The target is GDP-mannose pyrophosphatase.

Target sequence: MHHPEDNPWKITSEQNIYDNPWINVTEYQVINPAGNPGIYGKVHYKNLAIGVLPLDEELNTYLVGQYRFPLNQYSWEMPEGGGPEGTDPLESAKRELLEETGLKASQWTEIQRLHLSNSVSDELSILYLARGLEQFEAEPEETEQLIIKKVPFADMYRMVCDGEITDAMTVAAVLKVQLLLTENRL

Starting binder sequence: SQADELRALYYRLHGRGKATYKQINEAARHPEVIELVRRYRPHIKTEKDLIYKANKLFARIFGLGQPR

The two are predicted to dock like this:
Amino acid sequence: MHHPEDNPWKITSEQNIYDNPWINVTEYQVINPAGNPGIYGKVHYKNLAIGVLPLDEELNTYLVGQYRFPLNQYSWEMPEGGGPEGTDPLESAKRELLEETGLKASQWTEIQRLHLSNSVSDELSILYLARGLEQFEAEPEETEQLIIKKVPFADMYRMVCDGEITDAMTVAAVLKVQLLLTENRL
Amino acid sequence: SQADELRALYYRLHGRGKATYKQINEAARHPEVIELVRRYRPHIKTEKDLIYKANKLFARIFGLGQPR
């Protein structure tokens, strides 16, 4: 009870506010850690956020550009997609890489997990490094709204450092891969 | 195209009209829809992944917002 890692929150009731195939929003009535009644809104994500950084032997990678409606901005990112809960996230990663870029990879490394906005949501991201790349055909429906660019990894790293890329999954993956390169662990 | 076939199949199953998130989610679980997506996407290994993809394709087809 007095252990600092014990959950101090109590849920007294809840109301579903919104639901679609991707998210569910719930408003909870709670007793907060100070022992006071309160309200907490939570966004539940129904899919894992899967990110894949493809890297070839010449240290080139791939940018995926699209306009992000929630941001009202164009966004440069690594390949990303959803992974339904209860499925193997690596299989989701392979599917998304193939469909968006046409790439298959022979080496896969999980490089990072992160929660993307943990005071409002439970969205979990899993990031992979994909190497041993071979080009096949991408899925036309998946690429119709995207711009795909092959670039040196160093250029993507510069874009992260300069604030041109602000997608958290891409920032985390690029910084992690740069660390691994610096430490000669690739 | 996969989109054209999916739209036609959706209309056969649900009729013409404005699609809602609830309706596309129901359609994505229909065996005929799952088999259509499987035919176009033979690399997808599980039914859960096929349903996920069907939901994304229907959302695109009917102009609904589609997160990751």

All structures and binding outcomes described here are computational predictions, and none has been measured.

Round 1 introduces P67Y, and predicted affinity rises. In the binder's C-terminal loop, Pro67 touches only target Trp22, whereas tyrosine lies against both Trp22 and Ile23. The larger aromatic side chain probably covers more of this nonpolar patch. The mutant becomes the baseline.

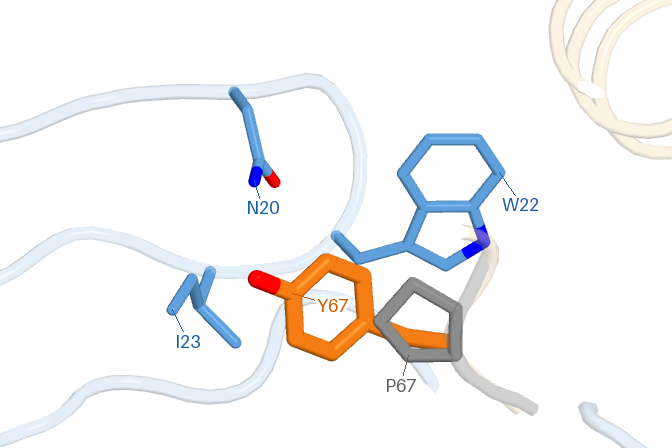
P67Y is shown near target Asn20, Trp22 and Ile23, with the old side chain in gray, the new one in orange and target residues in blue. The close-ups each come from a single predicted structure, whose polar contacts are dashed; only those that persist from model to model count as bonds in the text.

Round 2 combines Y21L, H43V, N55Q and Y67I, and predicted affinity falls sharply. In the baseline, binder Tyr21, Asn55 and Tyr67 surround target Trp22, while binder His43 hydrogen-bonds to target Glu99. The mutant cannot be placed reliably, so its contacts are unknown. Losing aromatic surface and a hydrogen-bond donor may both matter. The baseline stands.

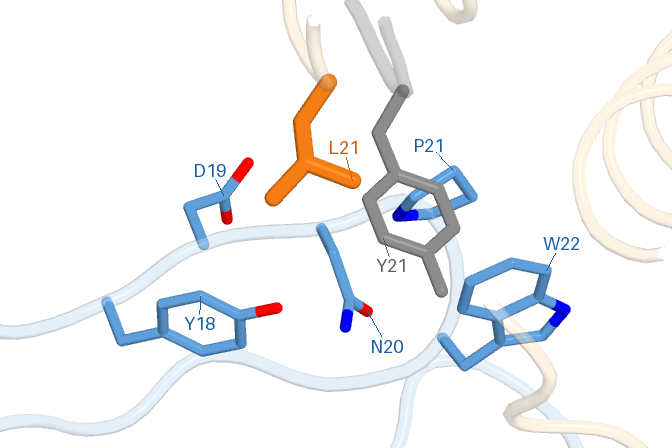
Y21L is shown with target Asn20, Pro21 and Trp22.

With D49E, K53R, Q66S and R68K, round 3 is predicted to bind better. In binder helix 4, the longer Glu49 keeps the salt bridge to target Arg95, reaches Pro84 and hydrogen-bonds to Ser92. Binder Arg53 adds target Glu96 to its salt bridges with Glu99 and Glu142, and Ser66 gains contact with target Trp22. Binder Lys68 gives up the pairing with target Glu123 but retains Glu80. Better reach into the charged surface may explain the gain, though no mutation is isolated. All four are carried forward.

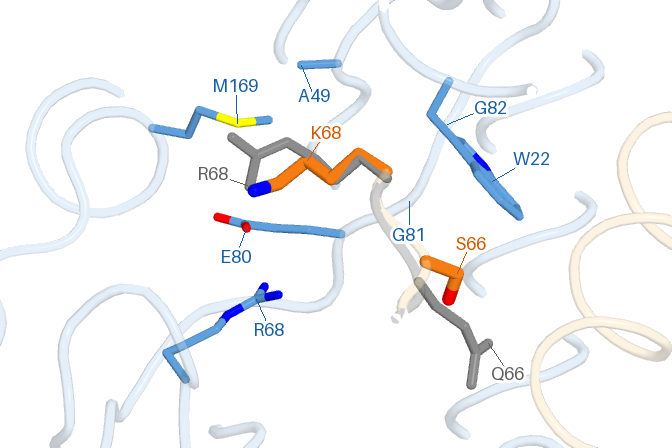
R68K and Q66S are shown with target Trp22, Arg68, Glu80 and Met169.

The round 4 set, E49Y, K56L, L57Y and G65V, is strongly disfavored by the calculation. No dependable pose emerges. Tyrosine cannot reproduce the salt bridge from binder Glu49 to target Arg95, which is one plausible cost. The other mutations alter binder residues beside target Trp22 and Glu141, and none is kept.

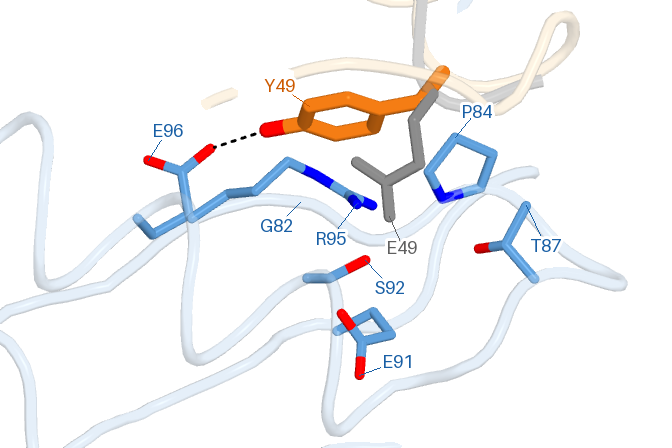
E49Y is shown with target Pro84, Ser92 and Arg95.

Round 5 tests R41N, Y52S, K56V and K68Q, and predicted affinity decreases greatly. Binder loop residue Arg41 pairs with target Glu99, Glu139, Glu141 and Glu142, but asparagine makes no lasting contact. Binder Tyr52 lies against target Asn47, Gly82, Pro84 and Arg95, of which serine keeps only Pro84. Binder Val56 hardly reaches target Trp22, and Gln68 loses the bridge to target Glu80. Lost charge pairing and packing probably both contribute, and the baseline is retained.

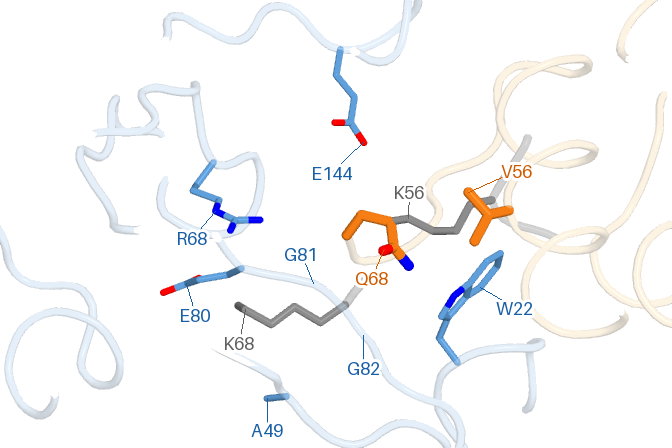
K68Q and K56V are shown with target Trp22, Arg68 and Glu80.

Round 6 makes the single mutation K18E, which leaves predicted affinity essentially unchanged. Neither lysine nor glutamate at this binder loop position makes persistent contact with the target, which likely explains why the charge reversal is tolerated. The baseline keeps Lys18.

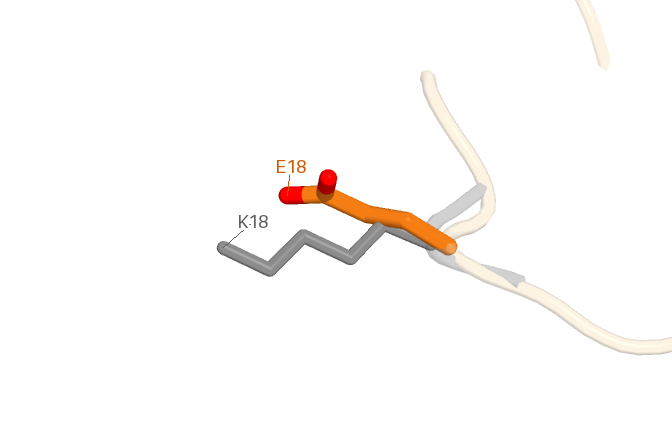
K18E is shown with no target residue close enough to draw.

Carrying Y21S, Y52Q, G65S and K68T, the round 7 design is much less likely to bind, by the model. Its position on the target is uncertain. The mutations remove the binder rings that rest on target Pro21 and Pro84, along with the charge facing Glu80, so several anchors may fail together. The set is discarded.

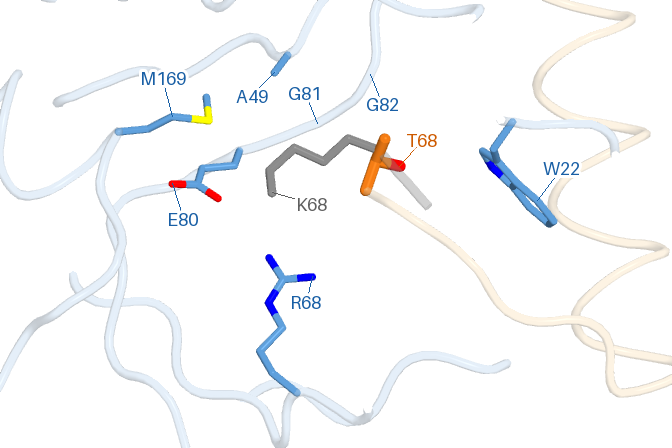
K68T is shown with target Ala49, Glu80, Gly81 and Met169.

In round 8, Y21L, S66F, Y67S and K68L produce a steep fall in predicted affinity. In the baseline, binder Tyr21 and Tyr67 both contact target Trp22, and binder Lys68 pairs with Glu80. Leucine cannot supply that charge, and the new ring at position 66 apparently does not compensate for those removed. Without a trustworthy pose, these explanations remain tentative. The baseline is unchanged.

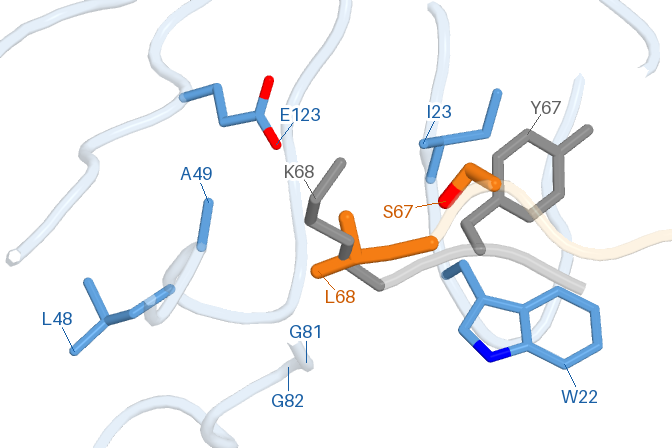
K68L and Y67S are shown with target Trp22, Ile23 and Ala49.

Round 9, with N25V, R53H, A59G and Y67F, is predicted to bind far worse. No reliable complex is obtained. Histidine is shorter than arginine and mostly neutral, so it is unlikely to preserve the bridges from binder Arg53 to target Glu96, Glu99 and Glu142. Glycine may also destabilize helix 4. The effect of the conservative Y67F cannot be separated, and the set is dropped.

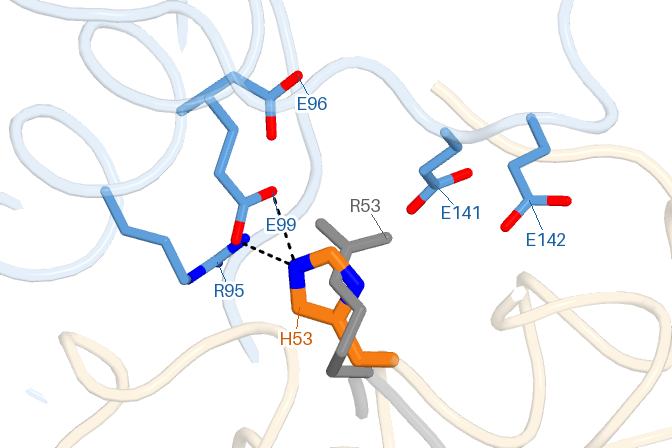
R53H is shown with target Arg95, Glu96, Glu99 and Glu142.

Round 10 applies R41M, E49K, R53Y and Y67L, and the calculation heavily disfavors the result. The pose is again unresolved. Both binder arginines that face the target's glutamate cluster are neutralized, and E49K puts a positive charge where the baseline pairs with target Arg95. Poor charge matching is a likely cause. None of the mutations is adopted.

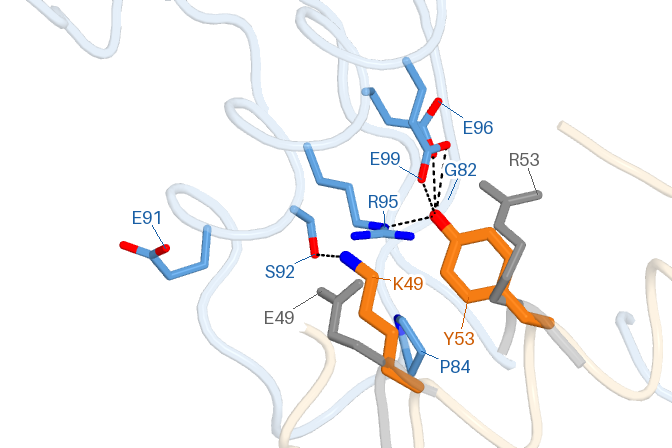
E49K and R53Y are shown with target Ser92, Arg95, Glu96 and Glu99.

For I44W, K56I, Y67M and K68Q in round 11, predicted affinity decreases markedly. Binder Trp44 contacts target Arg95 just as isoleucine does, and Met67 still covers target Trp22 and Ile23 while reaching Asn20. However, binder Ile56 only grazes target Trp22, and Gln68 loses both the Glu80 bridge and the packing against target Ala49 and Met169. These losses resemble those in round 5, suggesting that one or both lysines matter. The baseline holds.

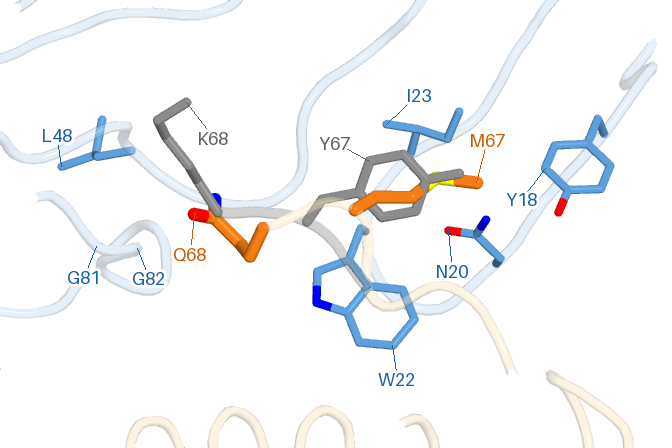
K68Q and Y67M are shown with target Asn20, Trp22, Ile23 and Gly81.

Round 12 brings together R41E, H43F, E49G and L57Y, and the design is predicted to bind much worse. Binder Glu41 pairs with target Arg95 but abandons the glutamate bridges and sits near the like-charged Glu99. Binder Phe43 cannot hydrogen-bond to Glu99, Gly49 loses the links to target Ser92 and Arg95, and Tyr57 loses contact with target Glu141. The new pairings in this shifted pose appear insufficient to replace the old network, and the baseline stays.

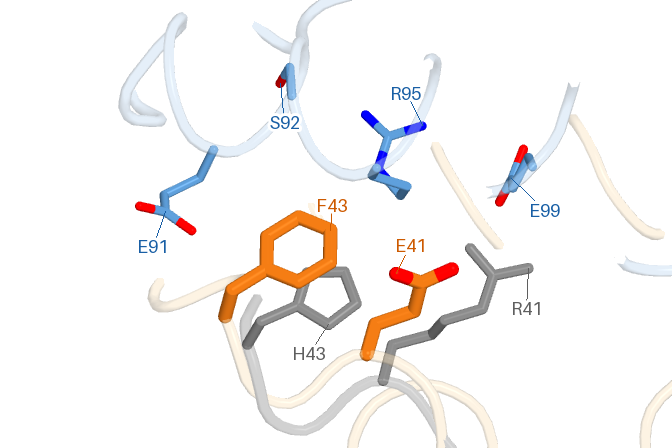
R41E and H43F are shown with target Arg95 and Glu99, with the old binder superimposed on the new pose.

In round 13, Q2F, Y10F, N25D and T46N are introduced, and predicted affinity increases. Binder Asp25 rests on target Pro21 as asparagine does, Phe10 stays out of contact, and Phe2 and Asn46 merely brush the target. Elsewhere, binder Ile24 gains contact with target Trp22, and Glu49 adds a hydrogen bond to the backbone of target Ser92. The mutated residues' own contacts do not explain the gain, which may reflect a small adjustment of the fold or pose. This design becomes the baseline.

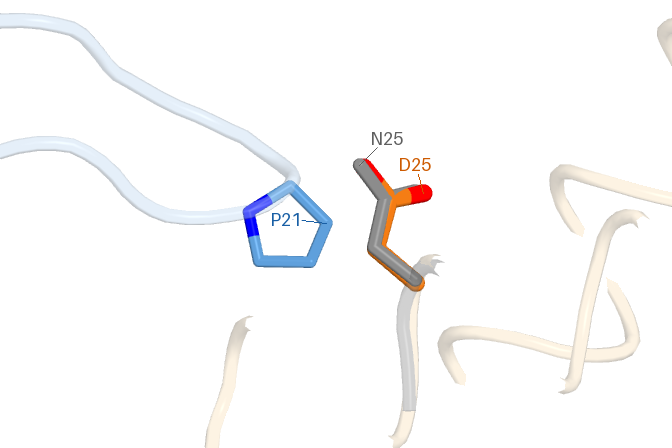
N25D is shown with target Pro21.

Round 14 tests R41D, Y52N, R53K and K68V, and predicted affinity falls substantially. Binder Asp41 replaces its salt bridges with a like-charge approach to target Glu99. Binder Asn52 retains only target Pro84, Lys53 bridges only to Glu99, and Val68 no longer pairs with Glu80. Binder His43 also loses its hydrogen bond, suggesting that the whole acidic side of the interface loosens. The mutations are not retained.

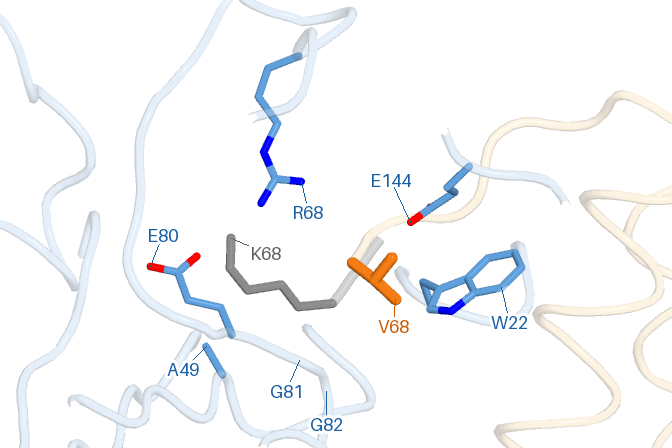
K68V is shown with target Trp22, Ala49, Arg68 and Glu80.

With Y21S, K48H, A59I and G65M, round 15 is far less likely to bind, by the model. No convincing placement is found. Serine removes the ring of binder Tyr21 from target Asn20, Pro21 and Trp22, and the larger residues at 59 and 65 may crowd Trp22. K48H also alters a contact with target Pro84 and Thr87. The baseline remains.

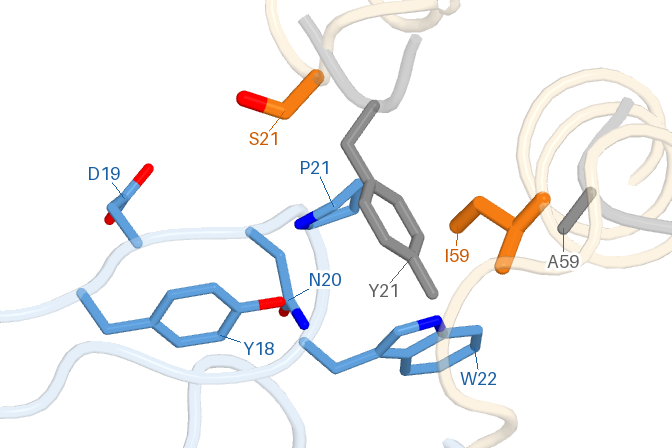
Y21S and A59I are shown with target Asn20, Pro21 and Trp22.

The best design is that of round 13. It carries Q2F, Y10F, N25D, T46N, D49E, K53R, Q66S, P67Y and R68K, has a confidently modelled interface, and is predicted to bind far better than the starting binder.

Final binder sequence: SFADELRALFYRLHGRGKATYKQIDEAARHPEVIELVRRYRPHIKNEKELIYRANKLFARIFGLGSYK

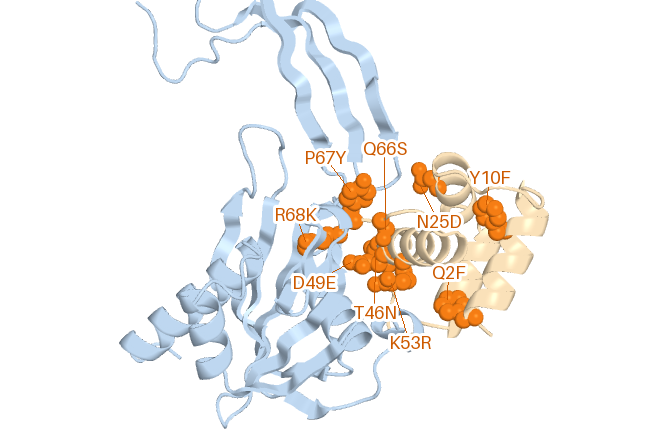
The final complex is shown with the target in pale blue, the binder in pale orange and side chains that differ from the start as orange spheres.

Against this target, the predictions favor aromatic packing combined with matched charges. Binder Tyr21 and Tyr67 cover the target loop around Pro21 and Trp22, supported by Lys56, while Tyr52 spans target Gly82, Pro84 and Arg95. The target's glutamates at 96, 99, 139, 141 and 142 suit long, positive side chains at binder positions 41 and 53, with His43 hydrogen-bonding to Glu99. An acid at binder position 49, preferably glutamate, complements target Arg95 and Ser92. A basic residue at binder position 68 pairs with target Glu80, and both lysine and arginine fit.

The predictions disfavor designs that shrink these tyrosines, neutralize or reverse these charges, or place branched aliphatic residues at position 56. Only P67Y is a gain isolated to one mutation, and the other preferences are inferred from combined changes. Binder position 18, away from the interface, tolerates either charge.